# Replacing side chains on a minibinder against Csm2

The target is Csm2, a CRISPR system Cms protein from Pseudoclostridium thermosuccinogenes.

Target sequence, possibly a single domain: MKDALKKAGYSEPDNRNKKAEAKHSTSKGFDAFEKLHEDYTDRAERVIIELQNKLGKNYKDFTTSKIRNILAMVSDIYNDVLTEQDEVLNDEIRGKIAYLKVRLIYECGREPNIVKPFVELAGLLDIISGIGYSRQRFIDFEHYMEALVAYHRFHEGKD

Starting binder, 75 residues: SRRKRRILRRLLRQVLGLAAQIIPLMAEVFEDQAQEGGPNGEEKLAEAEALMAQVEDLLDQIRALQAQMRAVSQQ

Predicted complex (target, then binder):
Amino acid sequence: MKDALKKAGYSEPDNRNKKAEAKHSTSKGFDAFEKLHEDYTDRAERVIIELQNKLGKNYKDFTTSKIRNILAMVSDIYNDVLTEQDEVLNDEIRGKIAYLKVRLIYECGREPNIVKPFVELAGLLDIISGIGYSRQRFIDFEHYMEALVAYHRFHEGKD
Amino acid sequence: SRRKRRILRRLLRQVLGLAAQIIPLMAEVFEDQAQEGGPNGEEKLAEAEALMAQVEDLLDQIRALQAQMRAVSQQ
Repeated sequence: MKDALKKAGYSEPDNRNKKAEAKHSTSKGFDAFEKLHEDYTDRAERVIIELQNKLGKNYKDFTTSKIRNILAMVSDIYNDVLTEQDEVLNDEIRGKIAYLKVRLIYECGREPNIVKPFVELAGLLDIISGIGYSRQRFIDFEHYMEALVAYHRFHEGKD
Repeated sequence: SRRKRRILRRLLRQVLGLAAQIIPLMAEVFEDQAQEGGPNGEEKLAEAEALMAQVEDLLDQIRALQAQMRAVSQQ
């Protein structure tokens, strides 16, 4: 069990395993947020256009109502984040972010032909996982969500 | 207060405990969907929805407690 999961270096010196985990996590999460930071509005527009192409006539079924609970939770967490000045997110906020990910997975299962394609094209599960302890990364994620909603409305999305 | 912060942590642990039960249910939902769906996937989705209703109640309690704690900390 653990032998197959021991990354080649896990049974090696402990400090090396910690650095390897940090390096892999930082590299992957950092690249995702670097792209988001530089062009998040362009990314959001491309996602909506790709969603239109993927769903075709079913695009009309992708409504803000289907993700209303996600948007409300993001807003609630955002208010917490704006109130807390510490760049390192506290356990309460991180716990809410962890549940946000679970809620998003549930909505994908609820609407596998509408919400799941949106979540996959937008890369939301990877972005949420990449927030870690970073206040700024959550703020960047929230802005991206606003852009997605804005472009959905711009491209005649329904409530 | 230290009492309110302890209660908040307890409520959050309950939220995350329920969330951990939802994940394997959703794995079954997705597996059934990949195999053309069926009653098992719909049953697991309904179970996940019931757990989420419990989480929403806990989140309401957390929000109320947070509001009390914020009012004090803004003094």

The site is a largely helical face of the target, running from Glu92 past Tyr99, Val102, Ile105 and Tyr106 to Gly109 and Arg110. The binder lays two helices along it. Every structure and binding effect here comes from computation, and none has been measured. Each step makes one replacement in the template, meaning the best design so far.

## Step 1: aspartate 32 to leucine

With aspartate 32 changed to leucine, the binder is predicted to hold the target more firmly. Neither side chain makes steady contact from this spot on the first helix, so the benefit is presumably indirect, perhaps because leucine suits a helix better. Elsewhere, binder Glu42 gains a salt bridge to target Arg110 and binder Leu12 reaches target Asp91, while binder Val15 leaves target Tyr99. Leu32 goes into the template.

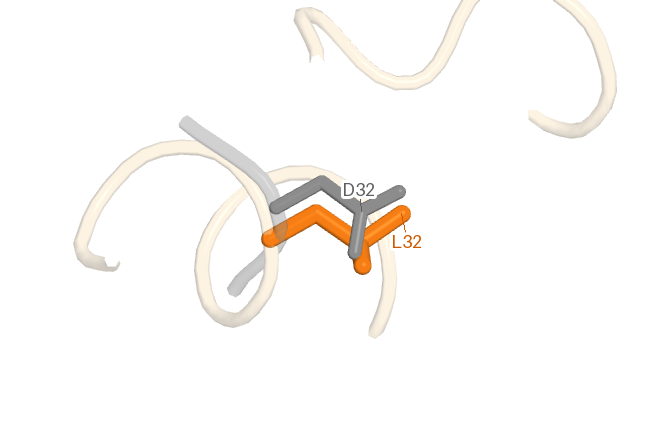
Aspartate 32 to leucine, with the old side chain gray and the new one orange; target residues, blue in the close-ups, are too distant to appear here. Throughout, dashed lines are the polar contacts of just the one model drawn; the description keeps to bonds found in a majority of the models.

## Step 2: asparagine 40 to isoleucine

When asparagine 40 to isoleucine is modeled, the complex is essentially unaffected. This binder loop residue only grazes target Gly109 and Pro112, and isoleucine adds just a glancing touch on Arg110, probably burying too little surface to matter. The template keeps asparagine.

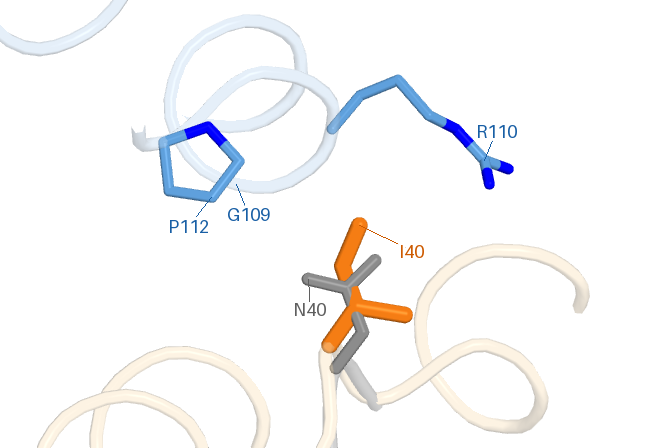
Asparagine 40 to isoleucine near target Gly109, Arg110 and Pro112, with the old binder superposed on the new pose.

## Step 3: glutamate 56 to serine

When it comes to glutamate 56 to serine, predicted binding stays about where it was. The glutamate, on the second helix, lies against target Tyr99, hydrogen-bonds to it and forms a salt bridge with target Arg103. Serine does none of this. Such polar contacts may earn little more than they cost in displaced water, or binder Val15 returning to Tyr99 may compensate. Glu56 stays.

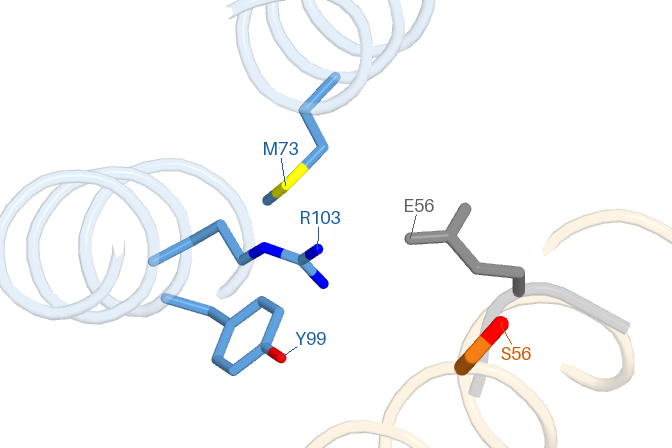
Glutamate 56 to serine, with target Met73, Tyr99 and Arg103.

## Step 4: leucine 59 to glutamate

The leucine 59 to glutamate replacement compromises predicted affinity. Leucine reaches from the second helix to rest against target Tyr99, whereas glutamate hardly meets it, and binder Met52 loses that tyrosine too. An aromatic ring is likely better served by a hydrocarbon neighbor than by a carboxylate that needs water. Leu59 is retained.

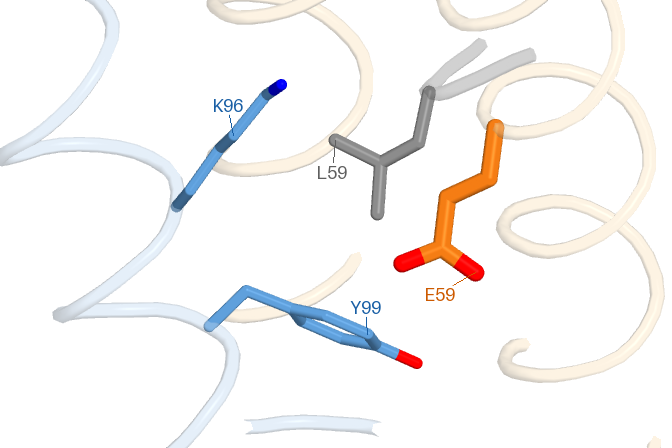
Leucine 59 to glutamate, beside target Lys96 and Tyr99.

## Step 5: phenylalanine 30 to isoleucine

The predicted affinity with phenylalanine 30 changed to isoleucine trails that of the template. From the first helix, the ring spans target Ile105, Cys108, Gly109 and Lys116, while isoleucine only brushes Ile105. Both are hydrophobic, so the patch seems to need the reach and breadth of the ring. Phe30 remains.

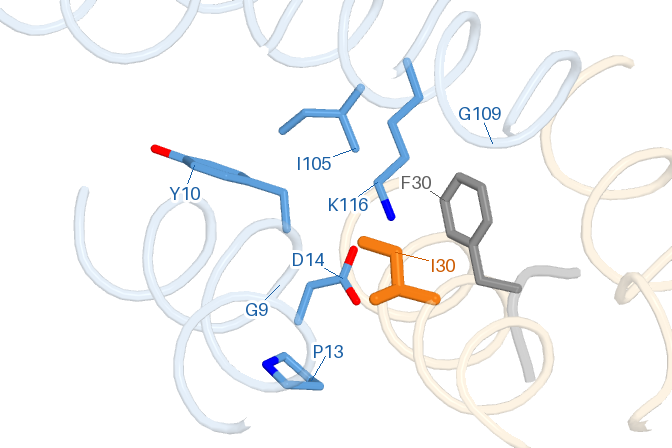
Phenylalanine 30 to isoleucine, among target residues including Tyr10, Ile105, Gly109 and Lys116.

## Step 6: arginine 70 to methionine

Computed against the template, arginine 70 to methionine is about flat for binding. The arginine, late in the second helix, merely skims target Asp80 and Thr83, and methionine finds no steady partner. Binder Gln66 also loses its hydrogen bond to target Lys96, with little apparent cost. The template is unchanged.

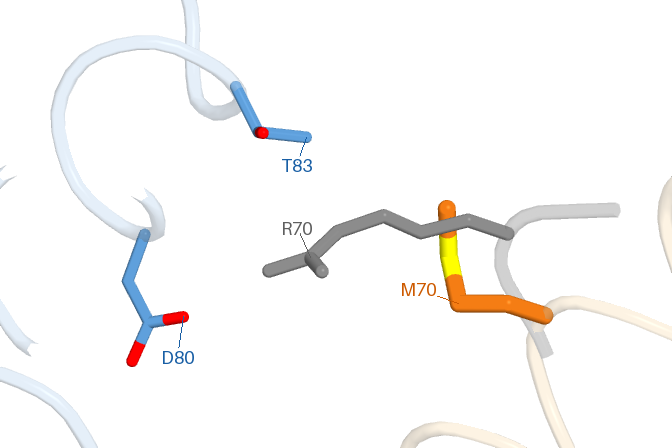
Arginine 70 to methionine, near target Asp80 and Thr83.

## Step 7: alanine 19 to lysine

With alanine 19 changed to lysine, the binder is predicted to hold the target far less firmly. The alanine, on the first helix, lightly touches target Tyr99 and Val102, and lysine makes equally faint contact with Ala98 and Tyr99. Nearby, binder Leu16 comes off target Gly95 and binder Ile23 off Val102. A long, charged side chain probably has no room here and disturbs its neighbors' fit. Ala19 stays.

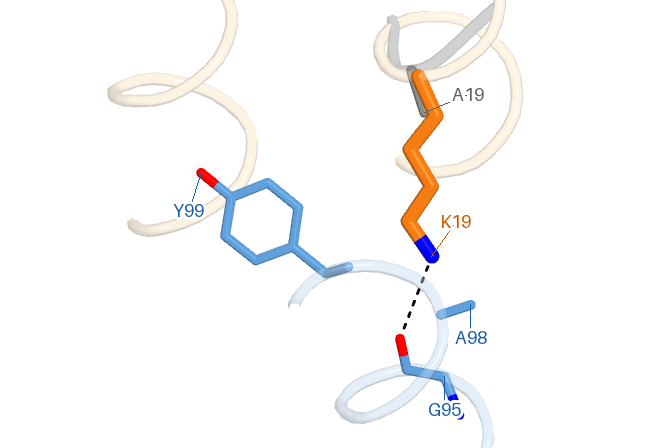
Alanine 19 to lysine by target Gly95, Ala98 and Tyr99, with the old binder superposed on the new pose.

## Step 8: valine 29 to alanine

When valine 29 to alanine is modeled, the complex is strongly destabilized. The valine, on the first helix, only grazes target Gly109, and losing that touch hardly explains so large an effect. The binder does move, however: its Gln33 leaves target Pro112, and its Glu42 and Leu45 leave target Arg110. Valine may brace this end of the binder, and the template keeps it.

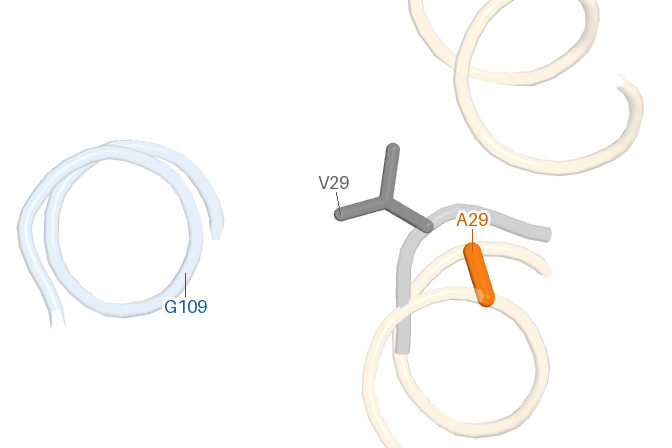
Valine 29 to alanine, next to target Gly109.

## Step 9: arginine 70 to tyrosine

As for arginine 70 to tyrosine, predicted binding stays roughly where it was. The faint contacts with target Asp80 and Thr83 disappear, and the ring finds nothing to replace them. As with methionine, there seems little to lose here in this binding geometry. Arg70 remains.

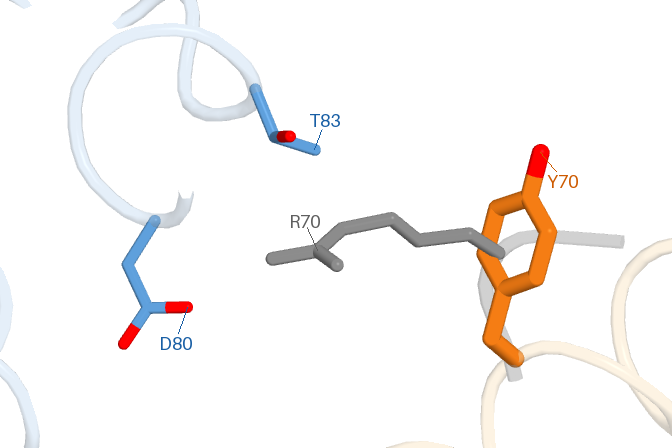
Arginine 70 to tyrosine, near target Asp80 and Thr83.

## Step 10: methionine 26 to leucine

The methionine 26 to leucine replacement severely compromises predicted affinity. Both side chains sit against target Ile105 and Tyr106 from the first helix, but with leucine the binder settles differently. Its Phe30 trades Ile105 and Cys108 for Tyr106, and its Gln33 loses a hydrogen bond to the backbone of target Gly109. Flexible, unbranched methionine likely fits where a branched side chain cannot without displacing the helix. Met26 is kept.

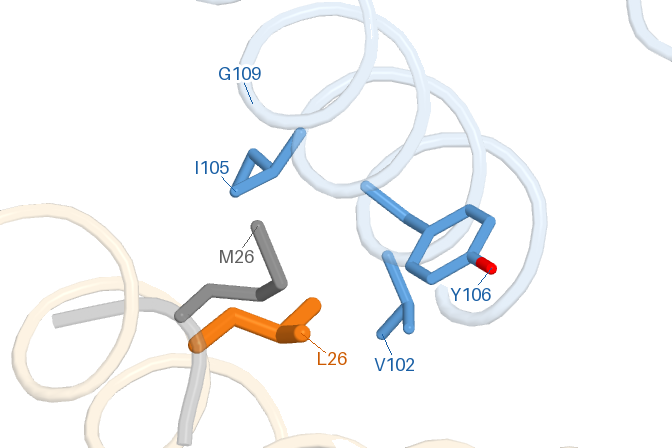
Methionine 26 to leucine, with target Val102, Ile105, Tyr106 and Gly109.

## Step 11: isoleucine 22 to tryptophan

The predicted affinity with isoleucine 22 changed to tryptophan falls far below the template's. Isoleucine rests on target Val102, and tryptophan extends that contact to Ile105 and Tyr106. Yet the binder is repositioned, and earlier in the same helix its Leu8 and Leu12 lose target Glu92, with Leu12 also leaving Asp91. The bulky ring appears to buy local contact at the expense of the overall fit. Ile22 stays.

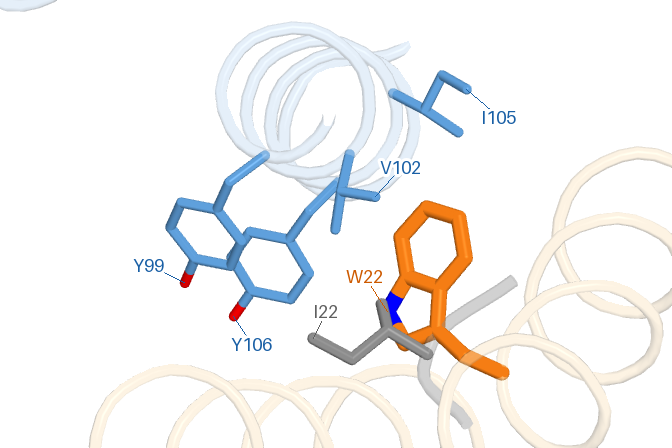
Isoleucine 22 to tryptophan, with target Tyr99, Val102, Ile105 and Tyr106.

## Step 12: glutamine 33 to glutamate

Computed against the template, glutamine 33 to glutamate is negative for binding. Both touch target Pro112 from the first helix, but only glutamine hydrogen-bonds to the backbone of target Gly109. Its amide can donate to a carbonyl, which a carboxylate cannot, and that probably accounts for the loss. Binder Glu42 also loses its salt bridge to target Arg110. Gln33 is retained.

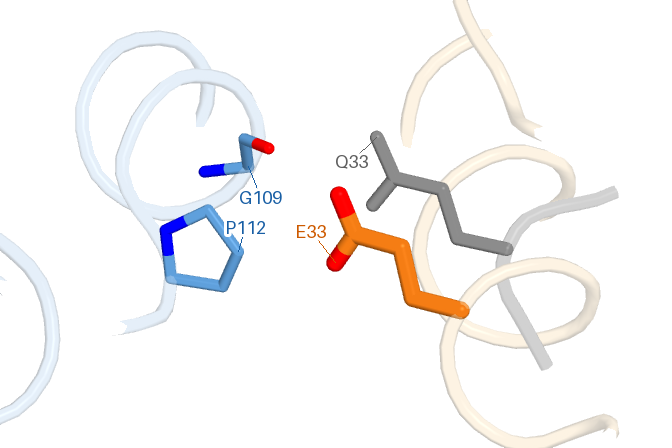
Glutamine 33 to glutamate, beside target Gly109 and Pro112.

## Step 13: glutamine 66 to leucine

With glutamine 66 changed to leucine, the binder is predicted to hold the target more firmly. Glutamine hydrogen-bonds from the second helix to target Lys96, while leucine nestles against Gly95, Lys96 and Tyr99. A glycine's exposed backbone, a lysine's stem and a tyrosine ring plausibly make a good nonpolar seat.

The binder also resettles. Its Arg9 forms a salt bridge with target Asp91, its Leu12 moves from target Glu92 to Arg94, and its Val15 takes over target Gly95 from Leu16. The gain may owe something to this rearrangement as well. Leu66 joins Leu32 in the template.

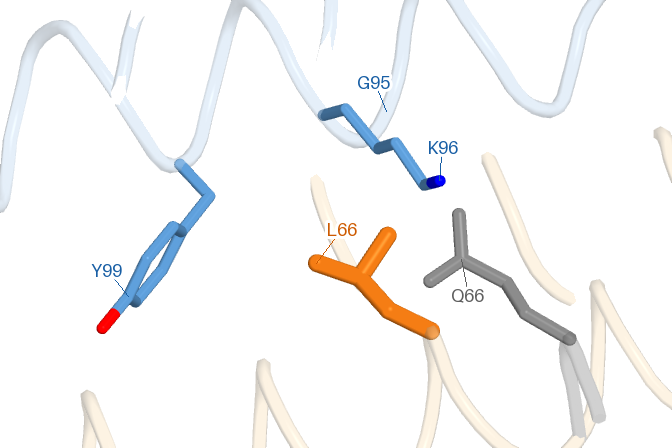
Glutamine 66 to leucine by target Gly95, Lys96 and Tyr99, with the old binder superposed on the new pose.

## Step 14: arginine 70 to threonine

When arginine 70 to threonine is modeled, the complex is destabilized. In the new template, the arginine forms salt bridges with target Asp80 and Glu92, despite lying near the positive Lys96. Threonine makes no steady contact, and the binder moves, undoing the contacts its Arg9, Leu12 and Val15 had just gained. Arginine seems to matter now that it is engaged, though methionine and tyrosine were tried only in the earlier template, so threonine itself may share the blame. Arg70 stays.

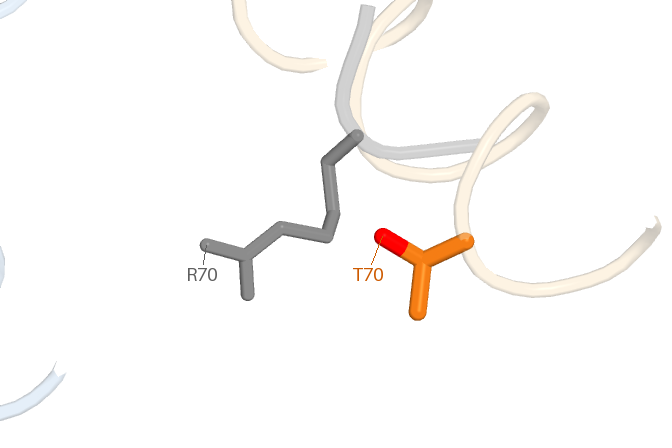
Arginine 70 to threonine, with the old binder superposed on the new pose and no target residue near enough to draw.

## Step 15: isoleucine 23 to phenylalanine

Turning to isoleucine 23 to phenylalanine, predicted binding stays about level. Isoleucine now meets target Tyr10 from the first helix, whereas the ring lies against Lys101, Val102 and Ile105. Binder Val15 loses target Gly95 and binder Ala19 loses Val102, so gains and losses may cancel. The template keeps Ile23.

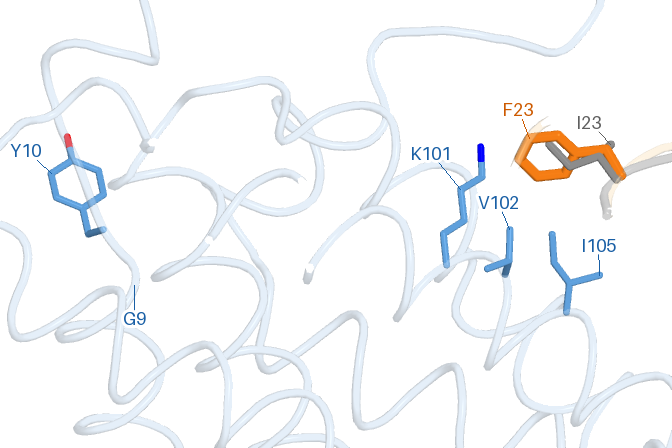
Isoleucine 23 to phenylalanine, among target residues including Tyr10, Lys101, Val102 and Ile105.

## Step 16: methionine 52 to leucine

The methionine 52 to leucine replacement largely spares predicted affinity. Either side chain covers target Tyr106, Gly109 and Arg110 from the second helix. Binder Glu49 gains a salt bridge to Arg110 as binder Arg9 loses its own to target Asp91. This spot appears more forgiving of branching than binder position 26. Met52 remains.

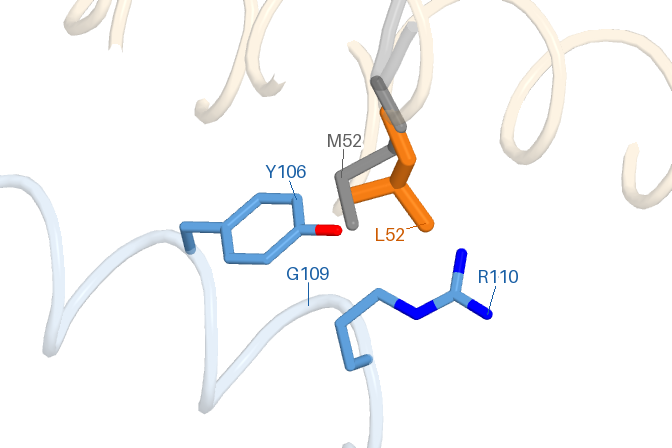
Methionine 52 to leucine, with target Tyr106, Gly109 and Arg110.

## Step 17: arginine 63 to glutamate

The predicted affinity with arginine 63 changed to glutamate roughly equals the template's. Both residues lie against target Tyr99 from the second helix and hydrogen-bond to it. Glutamate also turns a like-charge approach to target Arg103 into a salt bridge, but water may screen the pair too well for that to count. Arg63 is kept.

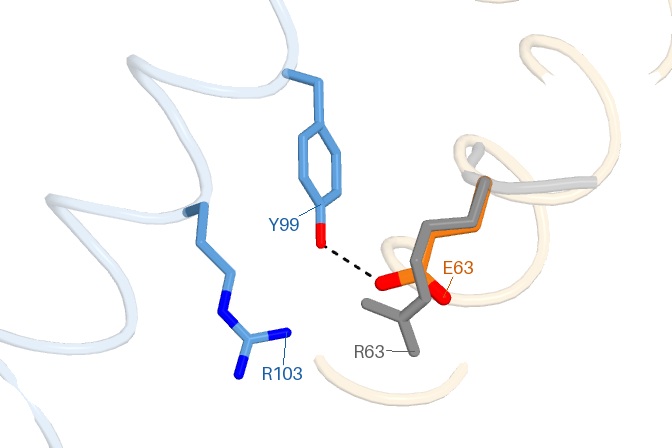
Arginine 63 to glutamate, beside target Tyr99 and Arg103.

## Step 18: leucine 16 to methionine

Computed against the template, leucine 16 to methionine is about flat for binding. On the first helix, methionine firms up a marginal contact with target Ala98, while binder Arg9 loses its salt bridge to target Asp91, perhaps an even trade. Leu16 stays.

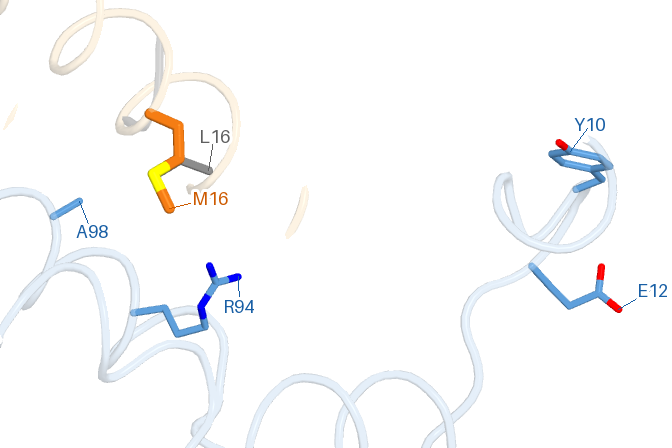
Leucine 16 to methionine, with target Tyr10, Glu12, Arg94 and Ala98.

## The final design

The best design carries aspartate 32 to leucine and glutamine 66 to leucine. It is predicted to bind far better than the start, and its interface is modeled with confidence.

Final binder: SRRKRRILRRLLRQVLGLAAQIIPLMAEVFELQAQEGGPNGEEKLAEAEALMAQVEDLLDQIRALLAQMRAVSQQ

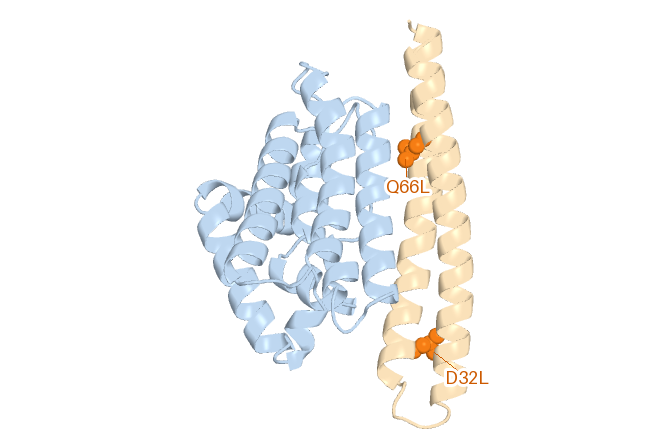
The final complex, with the target pale blue, the binder pale orange and the side chains that differ from the start as orange spheres.

## What this target wants from a binder

The predictions favor closely fitted nonpolar side chains along the target face from Gly95 to Gly109. On the binder's second helix, that means leucines at 59 and 66 against target Tyr99 and its neighbors. On the first, it means a small residue at 19, a moderate one at 22 over target Val102, flexible methionine at 26 over Ile105 and Tyr106, and a broad ring at 30 reaching Cys108. Valine at binder position 29 and leucine at 32 are also favored, apparently indirectly.

The polar contacts that appear worth keeping lie at the ends: a donor at binder position 33 for the backbone of target Gly109 and, with Leu66 in place, arginine at 70 for target Asp80 and Glu92. Pairing with target Arg103 makes little predicted difference, and binder positions 16, 23, 40 and 52 tolerate the replacements tried. The models argue against lysine at 19, glutamate at 33 or 59, extra bulk at 22, branching at 26, and smaller side chains at 29 or 30.